Engineer: The target is bacterial 6-carboxy-5,6,7,8-tetrahydropterin synthase, and the binder is an antibody Fv.
Target sequence: MPIVKLNCIVTFAASHFLTKYKGKCENLHGHNYKLVITIEDTVKENGMAIDFKDIKQIAEDKVLKIVDHRHLNDIIDNPSAENLAVWVWDKLKNDLPLIKLTVFETEDYYCEYEGK
Starting heavy and light chains: VH: EVQLQQSGPELVQPGASVKISCKTSGYSYLRRYIHWVKQSHGKSLEWIGGINMVSGVTSYKQSFKDKATLTVDKSSSTAYMELNSLTSEDSAVYYCATYDFLYWGQGTLVTVSA VL: DILLTQSPAILSVSPGERVSFSCRASQSIYINLHWFQQRINGSPRLLIEYADILASGIPSRFSGSGSGTDFTLTINSVESEDIADYYCQQDYSEPYTFGSGTKLEIK

Predicted structure:
């Protein structure tokens, strides 16, 4: 049975601030985040791996309902893209066969996390 | 429809072992992890640990590491918890639950009597 | 281990009254606090997840609030079916822990 990598992309809007050097905080920032969820699965005898609708529904139920249009500092300690990636991994790891998460804070800045 | 069906009540002697089952049914991609929870009579809920139903990887509360053993039979989608060296303090209702705690088994009463 | 302290141990109210349940965490758990109802002889039932999100199928008379260390579950008009024990639970860090519970009685 072939093994494939499946990628599901979801987006959300959230605000945060980061704690700077010596404990001072940045100003409040808002971002449109893009989350790329990469899983590995086998193609079954029916020619299909896990349904993309199910991946998206799990992401919506386990991540987006918590973070979308929210202030991330109420959810995650010091919510950098890196810490957000780790947080999302922990929310999804028991529902999906994750191999990677990619978090875009902007079009030009992203973080990849592989569960280490 | 996710359902968790646990094995029936157990009356056991001190020092014995018991193995409780939790059979999962419904859409399998939504139930990749099972928690186990203890509730002694008249007391609160206590997390024992959990198991990934696909990989078999376990996590335990430290106080249960030598008391409980979590396993999975992937072919039947059934999680198991074995409790060893039973004492009266192990008398409780034991629950299995999905990772999000949205779906719970009906509970298994274990009574340890002299 | 993160200790969750619920108070009071027993709430006794009349039907239609507003009631609030308190849960305090021994350290900040951000919004990682969930509320459960357990009726006599029943399994726990998820009411509120992540401090203030109403779980699917739960009546709108239930609500939650708080973040950090102090959390509240509120029933804005108590009904007789709400007679139960109520528990808070954290999943911020392992081991996951539950509060000691608050018993709701109807006069």
């Amino acid at each position: 049975m072939p093994i494939v990598k499946l990628n599901c992309i979801v987006t959300f809007a959230a605000s945060h601030f980061l704690t700077k050097y010596k404990g001072k905080c940045e100003n409040l920032h808002g971002h449109n985040y893009k989350l790329v969820i990469t899983i590995e699965d086998t193609v079954k005898e029916n020619g299909m791996a896990i349904d993309f609708k199910d991946i998206k529904q799990i992401a919506e139920d386990k991540v987006l309902k918590i973070v979308d249009h929210r202030h991330l500092n109420d959810i995650i300690d010091n919510p950098s893209a890196e810490n957000l990636a780790v947080w999302v991994w922990d929310k999804l790891k028991n529902d999906l066969p994750l191999i990677k998460l990619t978090v875009f804070e902007t079009e030009d800045y992203y973080c990849e996390y592989e569960g280490k | 429809e996710v359902q968790l069906q646990q094995s029936g009540p157990e009356l056991v002697q001190p020092g014995a072992s018991v193995k409780i089952s939790c059979k999962t049914s419904g859409y399998s991609y939504l139930r990749r992890y099972i928690h186990w929870v203890k509730q002694s009579h008249g007391k609160s809920l206590e997390w024992i640990g959990g198991i990934n139903m696909v990989s078999g990887v376990t996590s335990y509360k430290q106080s249960f590491k030598d008391k409980a053993t979590l396993t999975v039979d992937k072919s039947s989608s059934t999680a198991y918890m074995e409790l060893n060296s039973l004492t009266s303090e192990d008398s409780a209702v034991y629950y299995c639950a999905t990772y999000d705690f949205l779906y719970w088994g009906q509970g298994t009463l274990v009574t340890v009597s002299a | 281990d993160i200790l969750l302290t619920q108070s009071p141990a027993i709430l006794s109210v009349s039907p239609g009254e507003r009631v609030s349940f308190s849960c305090r965490a021994s350290q900040s758990i951000y919004i990682n606090l969930h509320w459960f109802q357990q009726r006599i002889n029943g399994s726990p039932r998820l009411l509120i997840e992540y401090a203030d999100i109403l779980a699917s199928g739960i009546p709108s008379r239930f609500s939650g609030s708080g973040s950090g260390t102090d959390f509240t579950l509120t029933i804005n008009s108590v009904e007789s079916e709400d007679i139960a024990d109520y528990y808070c639970q954290q999943d911020y860090s392992e081991p996951y822990t539950f509060g000691s519970g608050t018993k709701l009685e109807i006069k």

Analyst: Everything we discuss is computed: the structures are predicted, and each verdict rests on a model's score for the interface, not on a binding assay.

Engineer: Counting residues sequentially along each chain, tell me what heavy-chain L30G does to affinity for the target.

Analyst: Raises it, by prediction, and the swap is carried forward. Leu30 sits in CDR-H1, where its side chain packs against target Ile58. Gly30 has no side chain to do that and only grazes target Asp95. The lost contact doesn't explain a gain. Perhaps the smaller residue lets the loop settle better, but that is an inference.

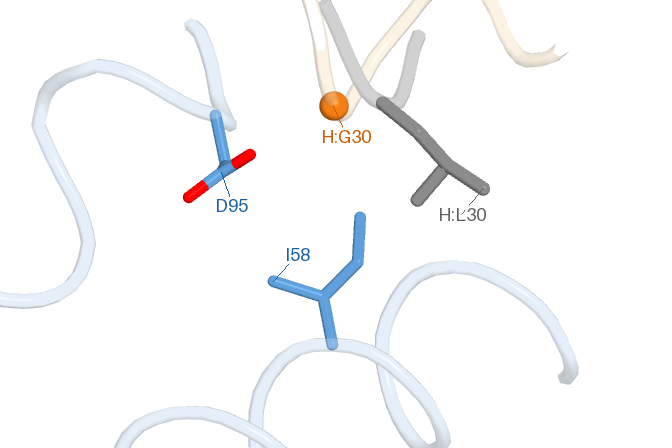
Heavy-chain L30G with target Ile58 and Asp95; the old side chain is gray, the new one orange and the target's residues blue. The close-ups each come from a single predicted structure, whose polar contacts are dashed; only those that persist from model to model count as bonds in the text.

Engineer: Now heavy-chain Y29V + light-chain Y30H. Is the pair likely to be harmful to binding?

Analyst: Yes, the prediction is strongly harmful, so the parent stays. In the parent, heavy-chain Tyr29 in CDR-H1 packs on target Ile50 and Ile58. Light-chain Tyr30 in CDR-L1 packs on target Asp74, Ile75 and Asp77, and hydrogen-bonds to Asp77. With both swapped, the model can't place the antibody with confidence, so there are no new contacts to read. Both swaps give up a large aromatic side chain, a plausible cause, but the step can't divide the blame.

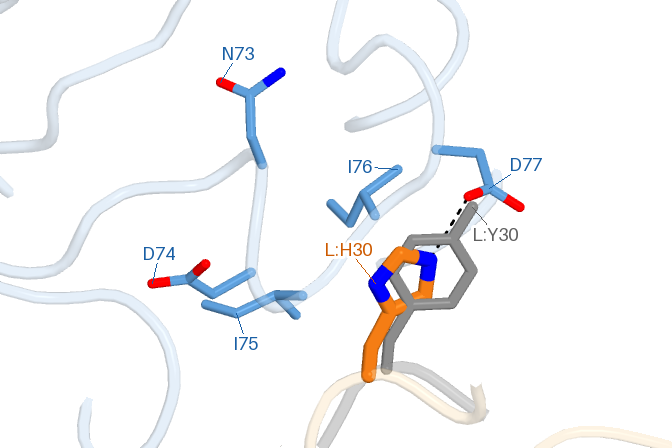
Light-chain Y30H with target Asn73, Asp74, Ile75, Ile76 and Asp77.

Engineer: Does the light-chain I53M variant bind the target less well than the parent?

Analyst: Yes, far less well by prediction, and the parent is kept. Ile53 is in CDR-L2, only lightly touching target Lys65 and Ile66. Met53 is also hydrophobic, yet the predicted complex loses its reliable placement. Such light contacts don't account for so large a drop. Methionine's longer, more flexible chain may fit poorly here, but that is a guess.

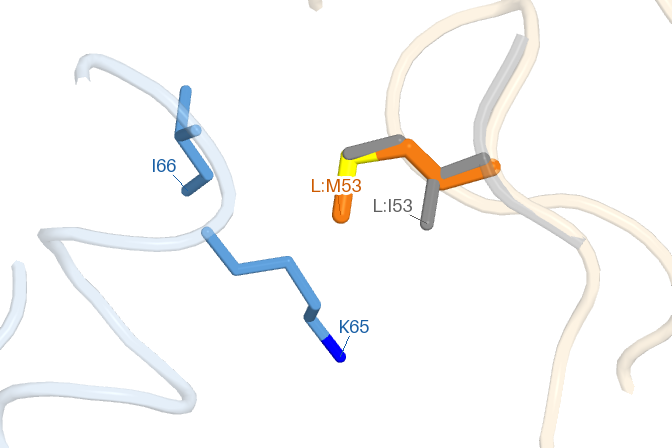
Light-chain I53M with target Lys65 and Ile66.

Engineer: Assess whether heavy-chain D100G + light-chain Y50E is likely to gain or lose affinity for the target.

Analyst: Likely to lose a great deal of predicted affinity; the parent stands. Asp100, in CDR-H3, forms a salt bridge with target Lys62, which glycine cannot make. Tyr50, in CDR-L2, packs on target Ile66 and Lys91 and hydrogen-bonds to Lys91. Glu50 could suit the lysine's charge, but it has no aromatic ring to lay against the isoleucine. The model finds no dependable pose, and this step alone can't say which swap matters more.

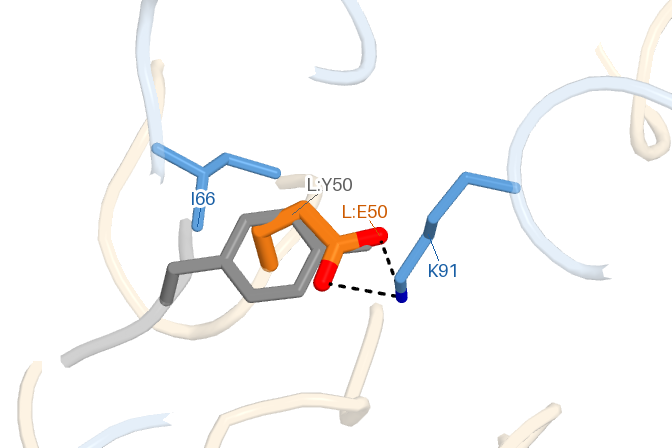
Light-chain Y50E with target Ile66 and Lys91.

Engineer: Tell me what heavy-chain R31Y + light-chain N32D does to affinity for the target.

Analyst: Raises it, the model predicts, and both swaps join the parent. Heavy-chain Arg31, in CDR-H1, has no lasting contact with the target, whereas Tyr31 packs on target Asp95, Leu96 and Pro97. Light-chain Asn32, in CDR-L1, grazes target Ile75 and Lys91, and Asp32 makes no steady contact in this model. The new contacts point to the tyrosine, whose broad ring suits a leucine and a proline, but the swaps arrive together and neither is isolated.

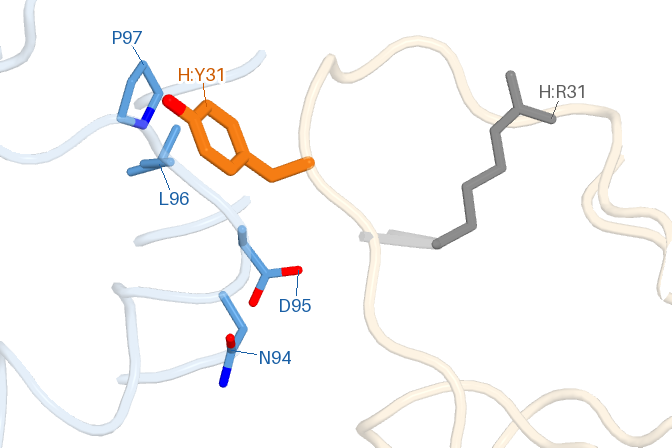
Heavy-chain R31Y with target Asn94, Asp95, Leu96 and Pro97, the old binder laid onto the new pose.

Engineer: Next, heavy-chain V54G + light-chain Y30R. Is it likely to be harmful to binding?

Analyst: Yes, likely harmful by prediction, though short of a collapse. It isn't kept. Position 54, in CDR-H2, has no steady target contact before or after. At light-chain position 30, arginine gains a salt bridge with target Asp77 and a hydrogen bond to the backbone of Asn73, but loses the tyrosine's packing on Ile75 and Ile76. Heavy-chain Arg32 also gains a salt bridge with target Asp95 while coming near the like-charged Lys62. One reading is that the new charge pairing doesn't repay the lost hydrophobic contact.

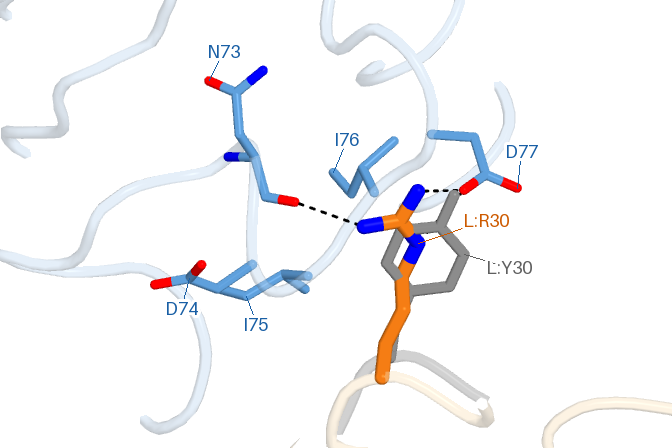
Light-chain Y30R with target Asn73, Asp74, Ile75, Ile76 and Asp77.

Engineer: Does the light-chain I31W + D32S variant bind the target less well than the parent?

Analyst: Yes, much less well in the prediction, so the parent is unchanged. Both residues are in CDR-L1. Ile31 packs on target Ile75, while Asp32 has no steady contact. After the swaps the model no longer settles on a binding pose. Tryptophan is far bulkier than isoleucine and may not fit against Ile75, but the serine changes at the same time, so that stays a suspicion.

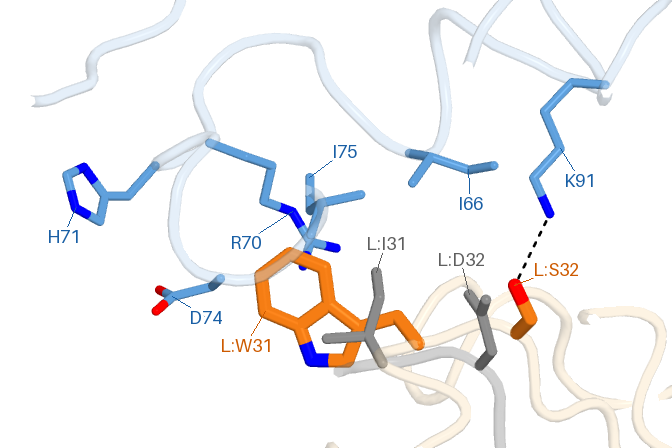
Light-chain I31W and D32S with target Ile66, Arg70, His71, Asp74, Ile75 and Lys91.

Engineer: Assess whether light-chain I31V, on its own, is likely to gain or lose affinity for the target.

Analyst: Likely neither; predicted affinity about holds, and the parent is retained. Val31 still packs on target Ile75, as Ile31 does. Valine is only slightly smaller and just as hydrophobic, which probably explains why so little changes.

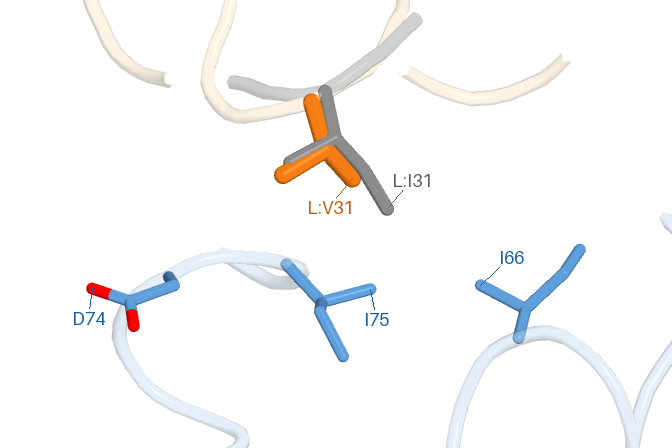
Light-chain I31V with target Ile66, Asp74 and Ile75.

Engineer: Tell me what heavy-chain S28T + Y99M does to affinity for the target.

Analyst: Leaves it about unchanged, by prediction, and neither swap is adopted. Ser28, in CDR-H1, brushes target Asp54, and Thr28 loses even that. Tyr99, in CDR-H3, lightly touches target Asp90 and Asn94, and Met99 keeps only a slight touch on Asn94. With so little contact at either position in this parent, there is probably little to lose.

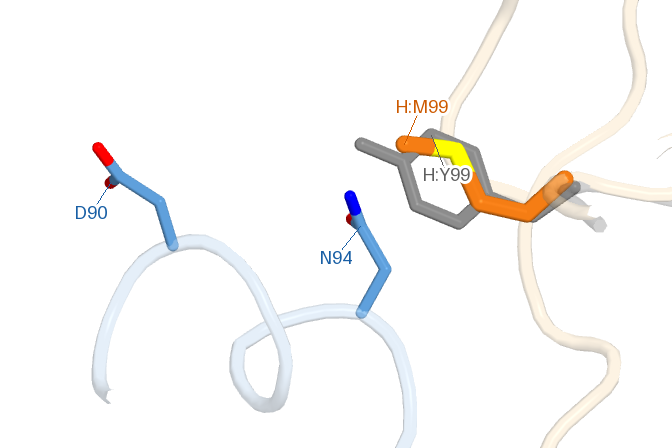
Heavy-chain Y99M with target Asp90 and Asn94.

Engineer: Heavy-chain D100G comes back, this time with light-chain Y30L. Is the pair likely to be harmful to binding?

Analyst: No, likely beneficial by prediction, and both swaps enter the parent. Gly100 gives up the salt bridge with target Lys62 and only grazes it. Leu30 drops the tyrosine's hydrogen bond to target Asp77 and packs on Ile76 alone. Elsewhere, heavy-chain Asn52 loses a hydrogen bond to target Asn94, but Arg32 now packs on Leu96 and Pro97, and Tyr99 on Ile58. A greasy leucine against an isoleucine is sensible chemistry, though the credit can't be split. D100G also looks tolerable here, which shifts suspicion for the earlier failure towards light-chain Y50E, without proving it.

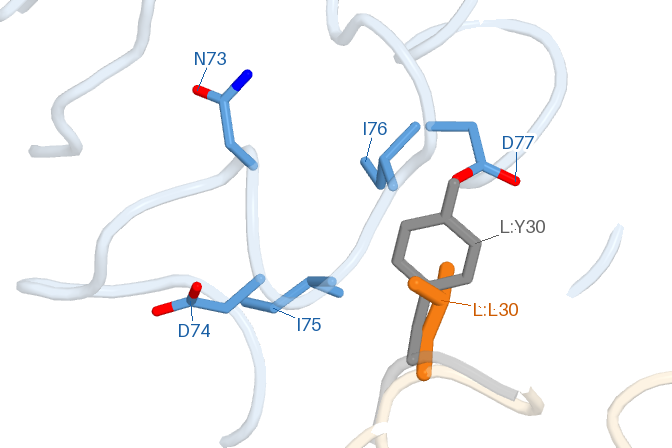
Light-chain Y30L with target Asn73, Asp74, Ile75, Ile76 and Asp77.

Engineer: Does the heavy-chain Y33H + Y99H variant bind the target less well than the parent?

Analyst: Yes, far less well by prediction, and the parent remains. His33, in CDR-H1, keeps the tyrosine's packing on target Asn94 and adds a hydrogen bond to it. The losses are around position 99. In this parent Tyr99 packs on target Ile58, Asp61, Lys62 and Asp95, with a hydrogen bond to Asp61 and another from its own backbone to Lys62. His99 keeps none of these and meets only Asn94. Arg32 also loses its packing on Asp95, Leu96 and Pro97. The smaller ring may not span Tyr99's site, but the swaps come as a pair.

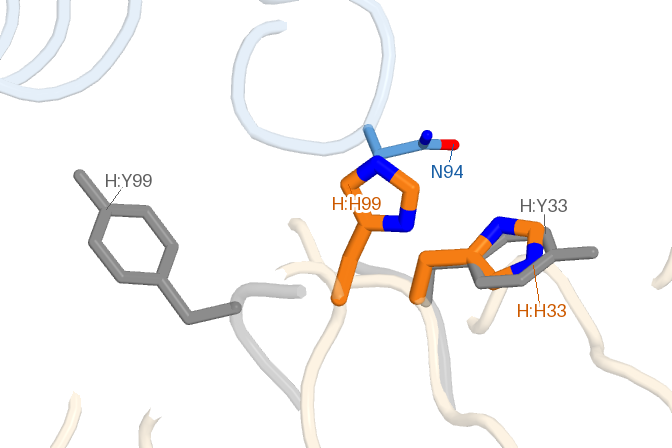
Heavy-chain Y33H and Y99H with target Asn94, the old binder laid onto the new pose.

Engineer: Assess whether heavy-chain Y29H + Y33H is likely to gain or lose affinity for the target.

Analyst: Likely neither; the model predicts roughly equal affinity, and the parent is kept. His29 still packs on target Ile50 but gives up Ile58, Leu96 and Pro97. His33 again packs on and hydrogen-bonds to Asn94. Histidine keeps an aromatic ring at both positions, which may be enough. Since Y33H is tolerated here, Y99H becomes the likelier culprit in the previous step.

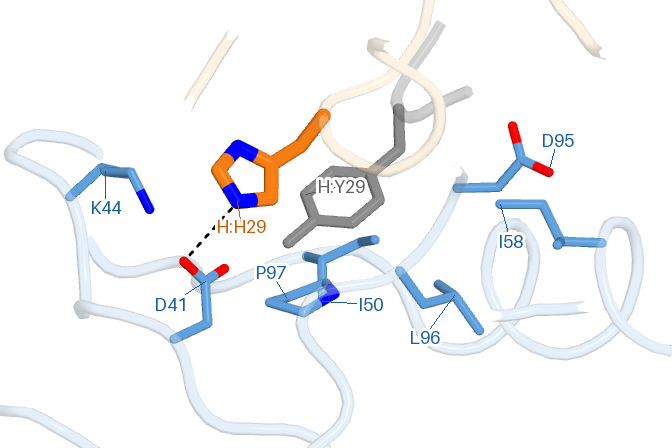
Heavy-chain Y29H with target Asp41, Lys44, Ile50, Ile58, Asp95, Leu96 and Pro97.

Engineer: Tell me what light-chain L30D + Y92R does to affinity for the target.

Analyst: Lowers it sharply, by prediction, so the parent holds. Asp30 loses the leucine's packing on target Ile76 and sits near Asp77, which has the same negative charge. Tyr92, in CDR-L3, hydrogen-bonds to that same Asp77, while Arg92 makes no steady contact despite its opposite charge. Repulsion at position 30 is a likely contributor, but the lost hydrogen bond may matter as well.

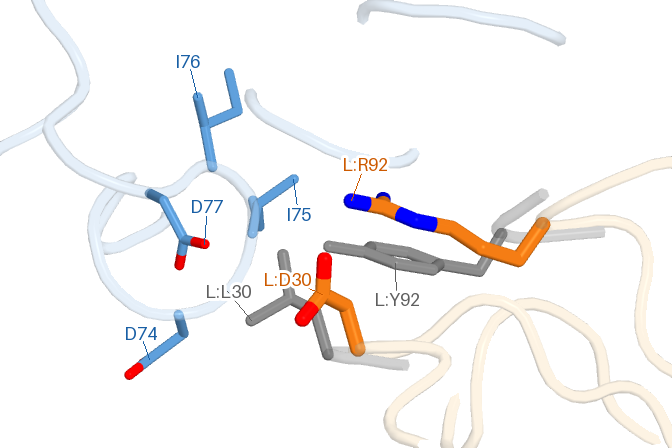
Light-chain L30D and Y92R with target Asp74, Ile75, Ile76 and Asp77.

Engineer: And heavy-chain G100S + light-chain Y92V: is it likely to be harmful to binding?

Analyst: Yes, very harmful in the prediction, and the parent stays. Ser100 grazes target Lys62 just as Gly100 does. Val92 cannot make the tyrosine's hydrogen bond to target Asp77 and has no steady contact. Heavy-chain Tyr99 also shifts, losing Ile58 and Asp61 and packing on Asn94. The loss of Tyr92's polar contact is a reasonable suspect, though G100S could be what disturbs its neighbour Tyr99.

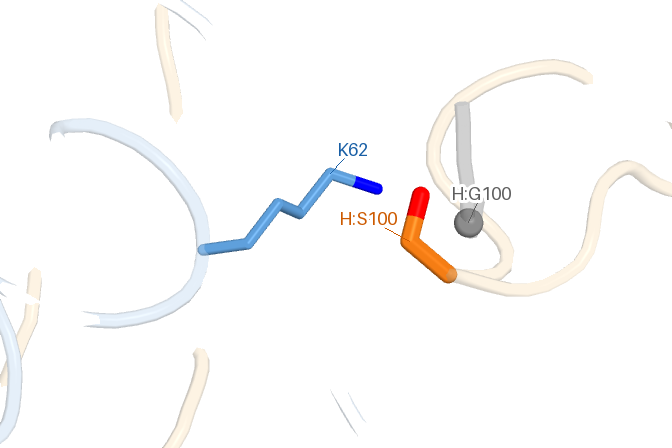
Heavy-chain G100S with target Lys62.

Engineer: Does the heavy-chain V57K variant bind the target less well than the parent?

Analyst: No, about as well by prediction, and the parent is retained. Position 57, in CDR-H2, has no steady target contact with either residue, which probably explains the small effect. Arg32 does lose its packing on target Asp95, Leu96 and Pro97 in this model, while Tyr31 gains packing on Pro97. That rearrangement carries no clear predicted cost.

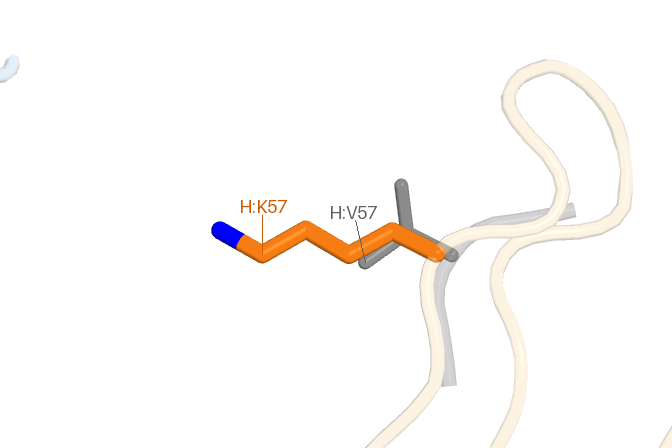
Heavy-chain V57K, with no target residue close enough to be drawn.

Engineer: Assess whether light-chain I53K is likely to gain or lose affinity for the target.

Analyst: Likely to lose a large amount, the model predicts, so the parent stays. Lys53 still packs on target Lys65, as Ile53 does, but it places a positive charge near Lys65 and Arg70, both positive too. Repulsion is the natural inference. The heavy chain shifts as well: Arg32 loses Asp95, Leu96 and Pro97, and Tyr99 gains Asn94.

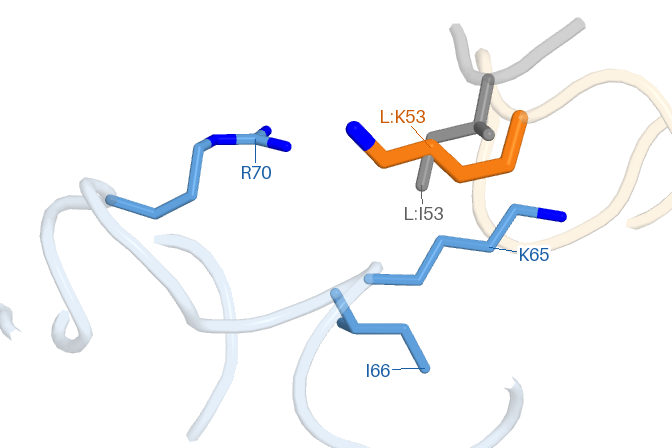
Light-chain I53K with target Lys65, Ile66 and Arg70.

Engineer: Tell me what heavy-chain R32M does to affinity for the target.

Analyst: Leaves it about unchanged, by prediction, and the parent is kept. Met32, in CDR-H1, packs on target Asp95, Leu96 and Pro97 just as Arg32 does, and the backbone of Gly30 gains a hydrogen bond with the backbone of Asp95. The arginine's charge seems dispensable, probably because packing is what this position supplies.

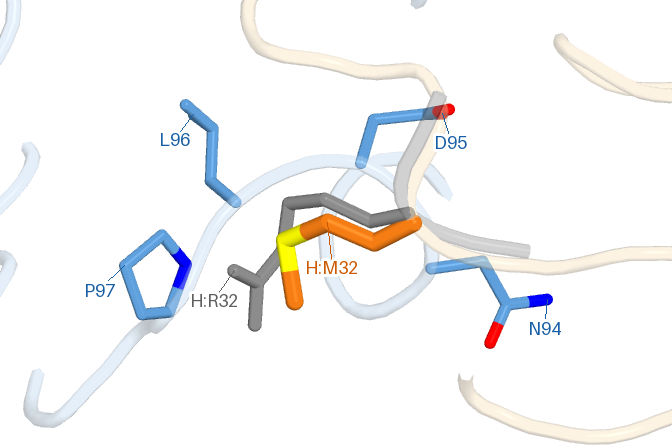
Heavy-chain R32M with target Asn94, Asp95, Leu96 and Pro97.

Engineer: Which design is the overall best, then?

Analyst: The parent set by heavy-chain D100G + light-chain Y30L. It carries heavy-chain L30G, R31Y and D100G with light-chain Y30L and N32D, and its predicted affinity is far better than the start's.
Final heavy and light chains: VH: EVQLQQSGPELVQPGASVKISCKTSGYSYGYRYIHWVKQSHGKSLEWIGGINMVSGVTSYKQSFKDKATLTVDKSSSTAYMELNSLTSEDSAVYYCATYGFLYWGQGTLVTVSA VL: DILLTQSPAILSVSPGERVSFSCRASQSILIDLHWFQQRINGSPRLLIEYADILASGIPSRFSGSGSGTDFTLTINSVESEDIADYYCQQDYSEPYTFGSGTKLEIK

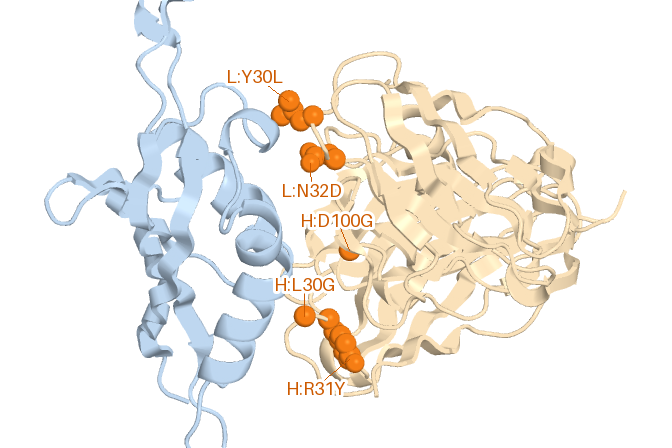
The whole final complex, target pale blue and binder pale orange, with the side chains that differ from the start as orange spheres.

Engineer: So what does this target want from a binder?

Analyst: On the light chain, the predictions favor a snug hydrophobic surface ringed by well-placed polar groups. Position 31 wants a mid-sized aliphatic residue against target Ile75: isoleucine and valine serve equally, while tryptophan fails in a paired step. Position 53 wants isoleucine, since methionine and lysine each fail alone. At position 30, leucine against Ile76 is in the best design, whereas histidine, arginine and aspartate all appear in losing pairs. Tyrosine looks worth keeping at 50, and at 92 for its hydrogen bond to Asp77, though neither is tested alone.

The target's Lys65, Arg70 and Lys91 call for negative partners. In the final model, light-chain Glu49, Asp52 and Asp32 pair with them respectively, but the first two are never varied and Asp32 is never isolated.

On the heavy chain, the predictions favor glycine at 30 and, less certainly, tyrosine at 31 against Leu96 and Pro97. Tyr99 seems to matter once it reaches Ile58, Asp61 and Lys62; before that, methionine is tolerated. Positions 29 and 33 accept histidine, 32 accepts methionine, and 57 is permissive.

What to avoid is positive charge beside Lys65 and Arg70, probably negative charge beside Asp77, and the assumption that a new salt bridge repays lost hydrophobic packing.